# Binding the Loops of a MIP18 Family-Like Protein

A lone tryptophan sits in a loop of the target, a MIP18 family-like domain-containing protein from Bacteria candidate phyla. Around it lies a site of nonpolar and charged side chains, faced here by a 90-residue minibinder. All structures and binding effects below are computed, not measured.

Target sequence: MSLNADEIRECIRQNVNDPELGINVVDLGLLYDVEIRAEKDVRIEMTLTTMGCPLYDVIEAEIVRVLRAKYGDDVDVEVEFVFDPPWTPDMMSEDARMELGFV

Starting binder: SREILREMARKVIEAGRPYVSEERYAEYVRRVEEALEKAIAEVSDGMSELEMKRLMERFLWEAAKILSEEAGSGLTLAEHLAIINKGVNQ

Here is the predicted structure of the unmutated complex.
Amino acid sequence: MSLNADEIRECIRQNVNDPELGINVVDLGLLYDVEIRAEKDVRIEMTLTTMGCPLYDVIEAEIVRVLRAKYGDDVDVEVEFVFDPPWTPDMMSEDARMELGFV
Amino acid sequence: SREILREMARKVIEAGRPYVSEERYAEYVRRVEEALEKAIAEVSDGMSELEMKRLMERFLWEAAKILSEEAGSGLTLAEHLAIINKGVNQ
């Protein structure tokens, strides 16, 4: 399969959750950018709800695992954690807000 | 409005009572009140209903984090937020 940024975003949305919140990282607003750098090379720019979150390795490993399961083991996946802009709850989708009990 | 935030803070403080030890409860209250003062400082006369809703959500998010840290319960952040939301919506 060829790499497509929108499909990669949706794959992450369907498969990769924040372990503390139980909500996918895309609806939480944590996924800042998906960059296809070459046919088999993708860079994921994302953040965390808390700076210094000890679970970033778990999230990274899950992203790499699901993207390689979909696109092949030869896909290079780089996940870069950034904190500018800082994440705020305002970045969540309406679906995430509803799931967290905001009305 | 600032009165809505104050009422929410009172409900947050009450909602946390069963989960925070007697030893830690004063600190829990202090941190919630500090978060309230920061939220009140953001209120402006021209603030839209949506902007106010987002401010209230940011306050409740912070309250859930405070409860999580002070309760030492082992519950997830989502579970602490559920506790807070239930208390505020009663």
């Amino acid at each position: 399969m060829s790499l497509n940024a929108d499909e990669i975003r949706e794959c992450i949305r369907q498969n990769v959750n924040d372990p503390e919140l139980g909500i996918n990282v895309v609806d939480l607003g944590l996924l800042y950018d998906v960059e296809i750098r070459a046919e088999k090379d993708v860079r994921i720019e994302m953040t965390l709800t808390t700076m210094g979150c000890p679970l970033y390795d778990v999230i990274e490993a899950e992203i790499v695992r699901v993207l390689r399961a979909k696109y092949g083991d030869d896909v290079d996946v780089e996940v870069e954690f950034v904190f500018d802009p800082p994440w705020t709850p305002d970045m969540m989708s309406e679906d995430a807000r509803m799931e967290l009990g905001f009305v | 409005s600032r009165e809505i935030l104050r009422e929410m803070a009172r409900k947050v403080i009450e909602a946390g009572r069963p989960y925070v030890s007697e030893e830690r409860y004063a600190e829990y209250v202090r941190r919630v009140e500090e978060a309230l003062e920061k939220a009140i400082a953001e209120v402006s006369d021209g603030m839209s209903e949506l902007e106010m809703k987002r401010l209230m959500e940011r306050f409740l998010w912070e309250a859930a984090k405070i409860l999580s840290e002070e309760a030492g319960s082992g519950l997830t952040l989502a579970e602490h937020l559920a506790i807070i939301n239930k208390g505020v919506n009663q």

The binder meets that tryptophan, Trp87, and the surrounding site with its helices 3 and 4. Each step mutates the working design, meaning the best binder so far.

## Helix 3 and the following loop

Q: What does Glu57→Tyr do in helix 3?

A: It is predicted to diminish binding. Glu57 forms a salt bridge with target Arg97 and rests against Phe102. Tyrosine instead hydrogen-bonds to target Glu20 and touches Leu21, with the binder docked differently. These contacts apparently cannot replace the charge pair.

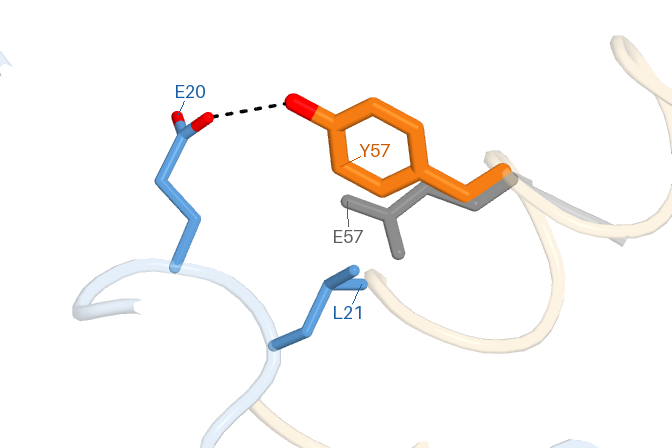
Glu57→Tyr near target Glu20 and Leu21, with the old binder laid onto the new pose (old side chain gray, new orange, target residues blue). These views use one predicted model apiece and draw its polar contacts as dashes; the discussion ignores those that don't recur across predictions.

Q: Does Thr76→Ser, in the loop before helix 4, matter?

A: Predicted binding is essentially unchanged, and Thr76 stays. Either residue only grazes target Glu20. The backbone hydrogen bond between binder Ala78 and target Glu20 disappears, at no evident cost.

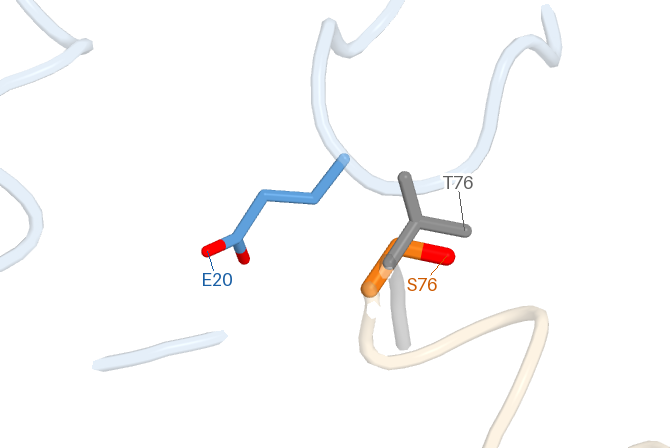
Thr76→Ser beside target Glu20.

## The nonpolar center and its rim

Q: What follows from Trp61→Phe + Leu81→Trp, one on each helix?

A: Predicted binding is reduced. Phe61 keeps target Leu21, Trp87 and Pro89, loses Thr49 and Met92, and gains Phe102. Leu81 lies against target Leu100 and Phe102; Trp81 keeps the latter contact and hydrogen-bonds to the Leu100 backbone. Binder Leu60 and Asn85 lose their contacts, perhaps through crowding, but this pair cannot tell us which mutation is responsible.

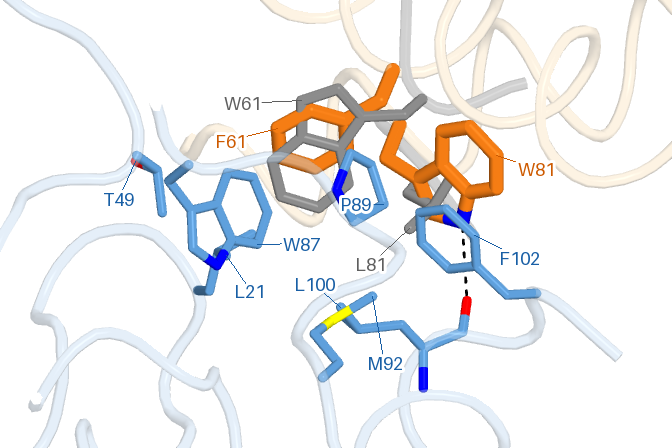
Trp61→Phe + Leu81→Trp among target Leu21, Trp87, Pro89, Leu100 and Phe102.

Q: How does Arg58→Tyr fare in helix 3?

A: It is predicted to diminish binding sharply, leaving no reliable docking. Arg58 lies along target Pro89 and forms a salt bridge with Asp90. A tyrosine ring could cover proline but has no charge to offer aspartate, which may explain the loss.

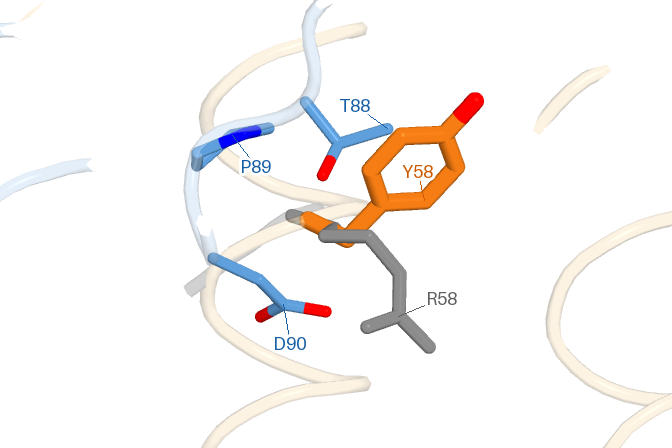
Arg58→Tyr near target Thr88, Pro89 and Asp90.

Q: What about Trp61→Phe alone?

A: Predicted binding is greatly improved, and Phe61 joins the working design. The smaller ring keeps target Leu21, Trp87 and Pro89 while giving up Thr49 and Met92. It may fit this nonpolar patch more comfortably, though the contacts alone do not explain the gain. By inference, Trp81 was the liability in the earlier pair.

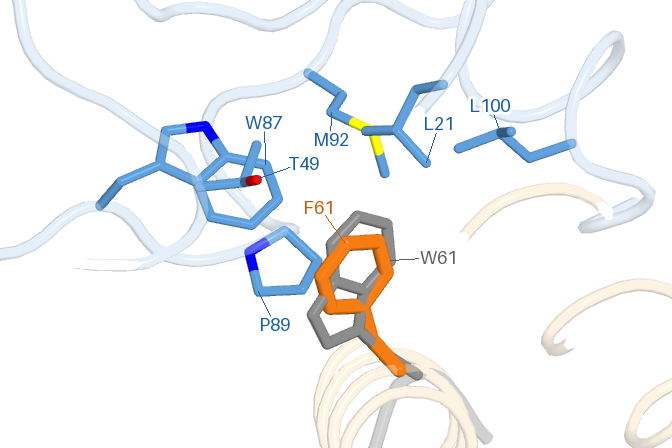
Trp61→Phe among target Leu21, Thr49, Trp87, Pro89 and Met92.

## The charged side of helix 3

Q: What happens with Glu57→Arg + Arg58→Tyr?

A: Predicted binding is greatly reduced, and the binder's placement becomes uncertain. The original residues pair with target Arg97 and Asp90. Arg57 would face a like charge, while Tyr58 was already costly alone, so the reversal's own share is unclear.

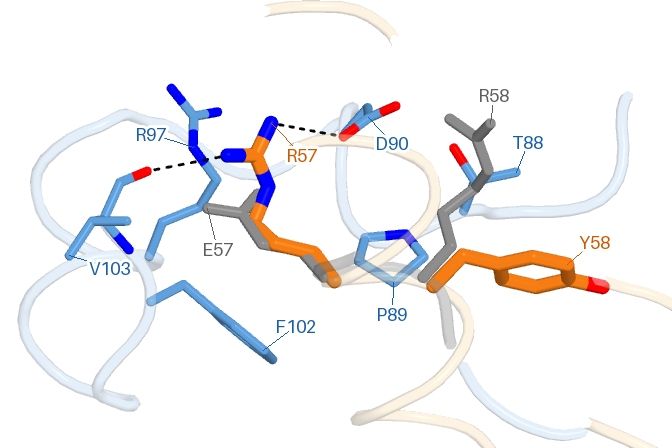
Glu57→Arg + Arg58→Tyr near target Pro89, Asp90, Arg97 and Phe102.

Q: How does Arg58→Lys, which keeps the positive charge, compare?

A: This mutation is predicted to diminish binding. Lysine loses the salt bridge to target Asp90 and only brushes Pro89. Charge alone seems insufficient: arginine's longer reach and broad, flat tip probably let it serve both partners.

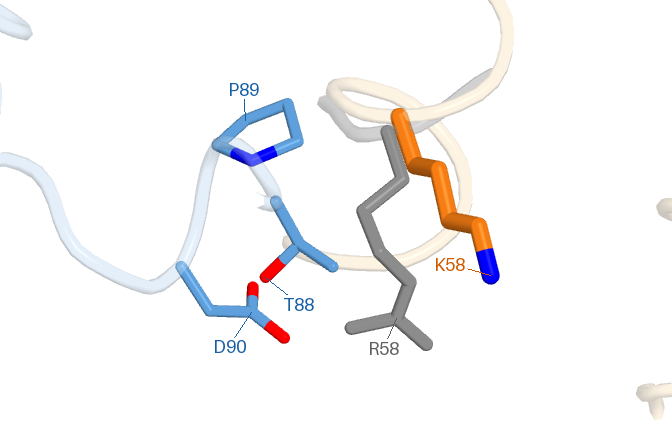
Arg58→Lys beside target Thr88, Pro89 and Asp90.

Q: And Lys53→Leu + Arg58→Glu?

A: Predicted binding is reduced steeply, with no dependable model of the complex. Leucine's side chain cannot make the hydrogen bond that Lys53 donates to the backbone of target Val103. Glu58 would set an acid against target Asp90. Either change could contribute.

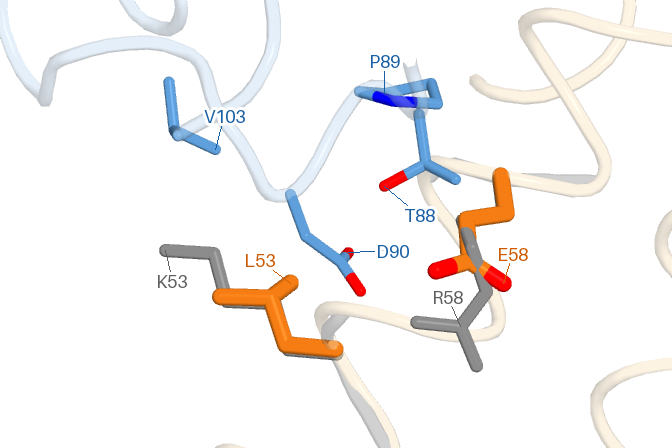
Lys53→Leu + Arg58→Glu, laid onto the earlier design's pose, near target Pro89, Asp90 and Val103.

## Helix 4 and the central patch

Q: What does Asn85→Glu do in helix 4?

A: It is predicted to diminish binding greatly, and no clear bound arrangement emerges. Asn85 hydrogen-bonds to the backbone of target Leu100. Its amide can donate to a backbone carbonyl, whereas charged glutamate cannot, a plausible cause.

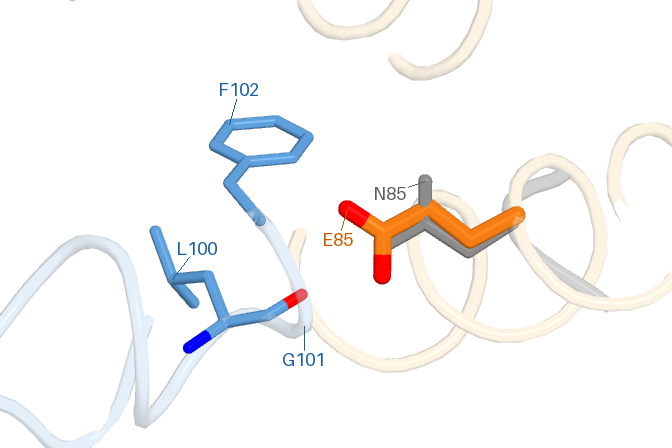
Asn85→Glu, laid onto the earlier design's pose, beside target Leu100, Gly101 and Phe102.

Q: How does the interface respond to Phe61→His + Leu81→Ile?

A: Predicted binding is much reduced, and the docking is unresolved. Histidine brings polarity where Phe61 meets target Leu21, Trp87 and Pro89. Isoleucine branches closer to the backbone than leucine, possibly altering the fit against target Leu100 and Phe102. This step does not separate the two.

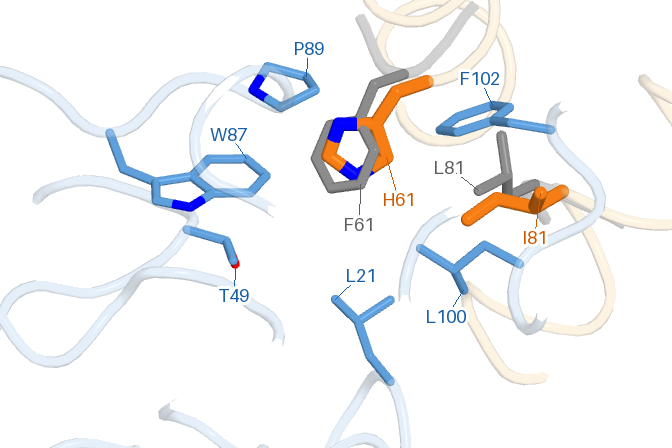
Phe61→His + Leu81→Ile among target Leu21, Trp87, Pro89, Leu100 and Phe102.

## Polar contacts along helix 3

Q: What comes of Lys53→Gln + Arg58→Lys?

A: Together they are predicted to diminish binding strongly. Gln53 merely skims target Val103, without the hydrogen bond, and Lys58 contacts Pro89 but forms no bridge to Asp90. Binder Phe61 picks up target Thr49. Since Lys58 alone cost less, Gln53 probably adds to the loss.

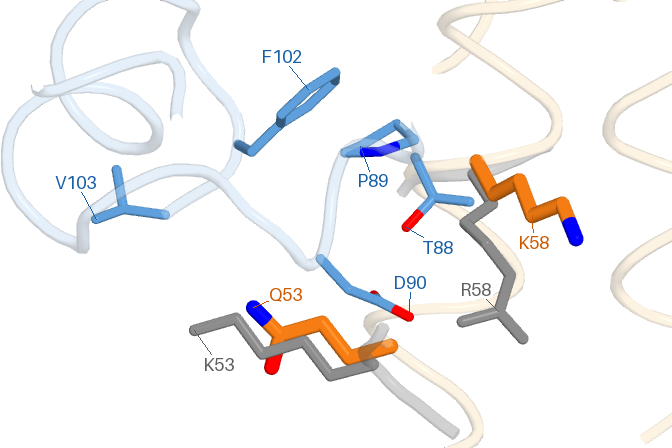
Lys53→Gln + Arg58→Lys near target Pro89, Asp90, Phe102 and Val103.

Q: What about Lys53→Tyr + Lys65→Asn?

A: Predicted binding is sharply reduced, with no trustworthy placement. Both lysines hydrogen-bond to the target backbone, Lys53 at Val103 and Lys65 at Thr49. Stiff tyrosine and short asparagine may be unable to mimic those long, flexible donors.

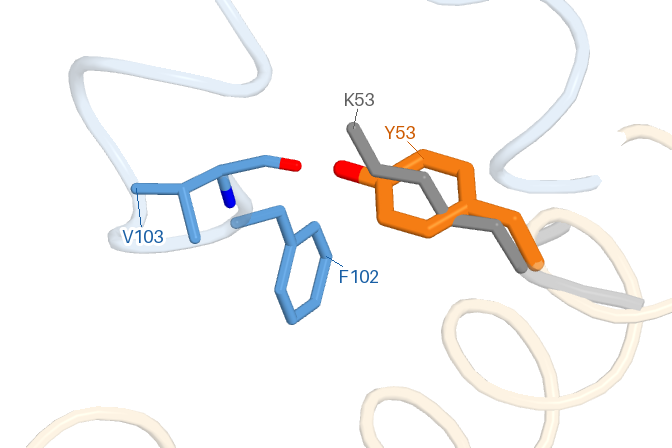
Lys53→Tyr, laid onto the earlier design's pose, beside target Phe102 and Val103.

Q: Binder Arg54 sits near both target Glu94 and Arg97, so what does Arg54→Val do?

A: It is predicted to diminish binding severely, leaving the complex ill-defined. Arg54 forms a salt bridge with target Glu94 and leans on Arg97 despite their like charges. Valine would remove that repulsion, but probably reaches neither partner and is also less suited to a helix.

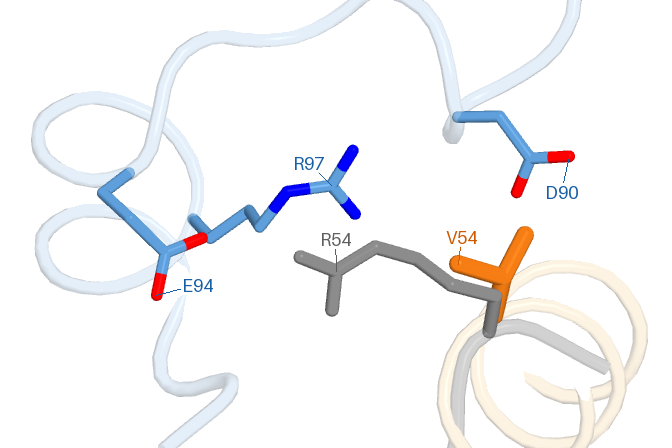
Arg54→Val, laid onto the earlier design's pose, near target Asp90, Glu94 and Arg97.

## Around target Glu20 and Leu21

Q: What is the effect of Leu60→Phe + Ala78→Gly, in helices 3 and 4?

A: Predicted binding is reduced. Phe60 touches target Phe102, as leucine did. Gly78 retains the backbone hydrogen bond to target Glu20 but loses Leu21. Although binder Phe61 gains target Met92, Leu100 and Phe102, glycine's flexibility, its missing methyl group or the added bulk at position 60 may outweigh this.

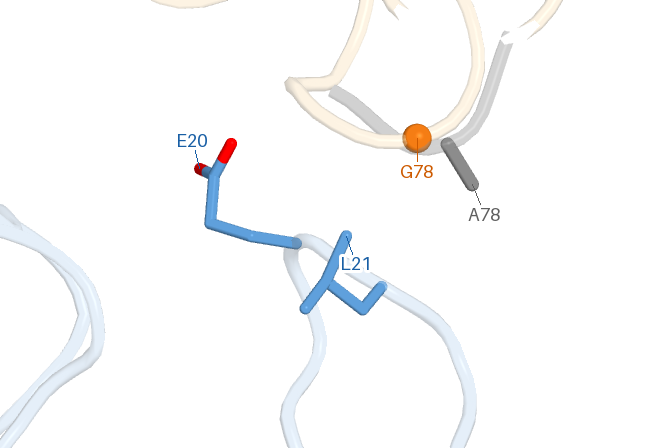
Ala78→Gly beside target Glu20 and Leu21.

Q: How does Phe61→His behave by itself?

A: Predicted binding is greatly reduced, again without a convincing docking. Target Leu21, Trp87 and Pro89 offer a polar ring little reward for being buried. With tryptophan also ranking below phenylalanine, this patch seems to prefer a ring that is both compact and nonpolar.

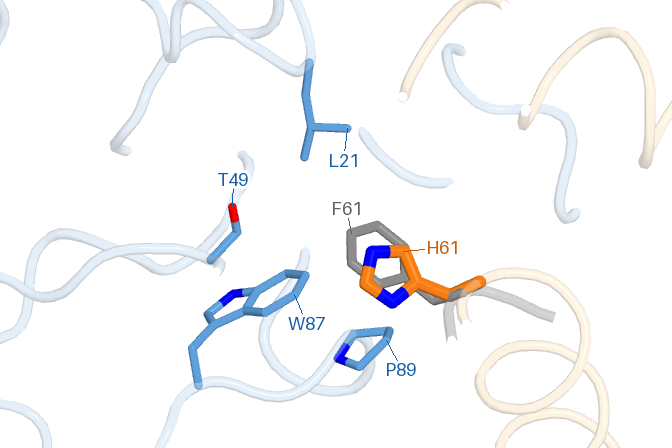
Phe61→His among target Leu21, Thr49, Trp87 and Pro89.

Q: What happens with Ser68→Lys + Ala78→Arg, in helices 3 and 4?

A: The pair is predicted to boost binding, and both enter the working design. Ser68 has no lasting contact, whereas Lys68 forms a salt bridge with target Glu20. Arg78 keeps alanine's contacts with target Glu20 and Leu21, hydrogen-bonds to the backbones of Leu21 and Glu99, lies along Glu99 and Leu100, and pairs with Glu99's charge. Binder Phe61 also gains target Met92, Leu100 and Phe102. Matching the two acids probably helps, though neither mutation is tested alone.

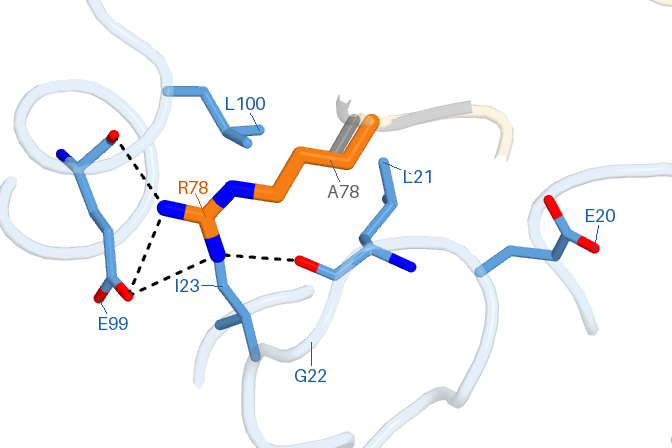
Ala78→Arg near target Glu20, Leu21, Glu99 and Leu100.

## The whole interface

The best design carries Trp61→Phe + Ser68→Lys + Ala78→Arg. Its interface is modelled with confidence, and predicted binding is greatly improved over the start.

Final binder: SREILREMARKVIEAGRPYVSEERYAEYVRRVEEALEKAIAEVSDGMSELEMKRLMERFLFEAAKILKEEAGSGLTLREHLAIINKGVNQ

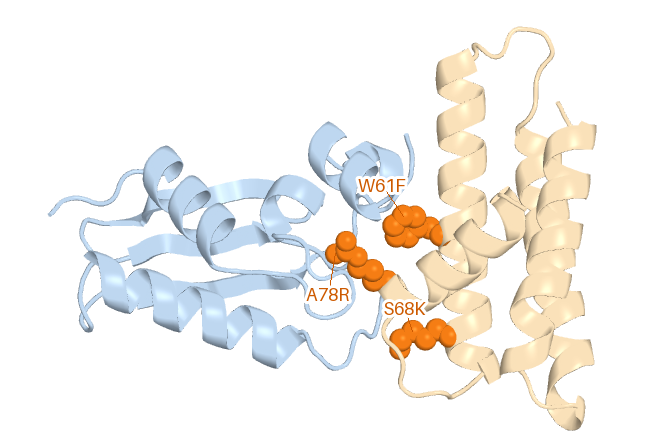
The final complex, with the target pale blue, the binder pale orange and side chains that differ from the start as orange spheres.

At the center, the predictions favor a compact nonpolar ring, Phe61, against target Leu21, Trp87 and Pro89, with binder Leu81 covering target Leu100 and Phe102. Around it they favor complementary charges: binder Glu57 for target Arg97, Arg58 for target Asp90, and Lys68 together with Arg78 for target Glu20 and Glu99.

They also favor keeping Arg54 and the binder's hydrogen-bond donors to the target backbone: Asn85 and, less certainly, Lys65 and Lys53, although Lys53's bond is absent from the final model. They argue against a polar ring at position 61, tryptophan at 81, an acid at 85, tyrosine at 57, and replacing Arg58, even with lysine.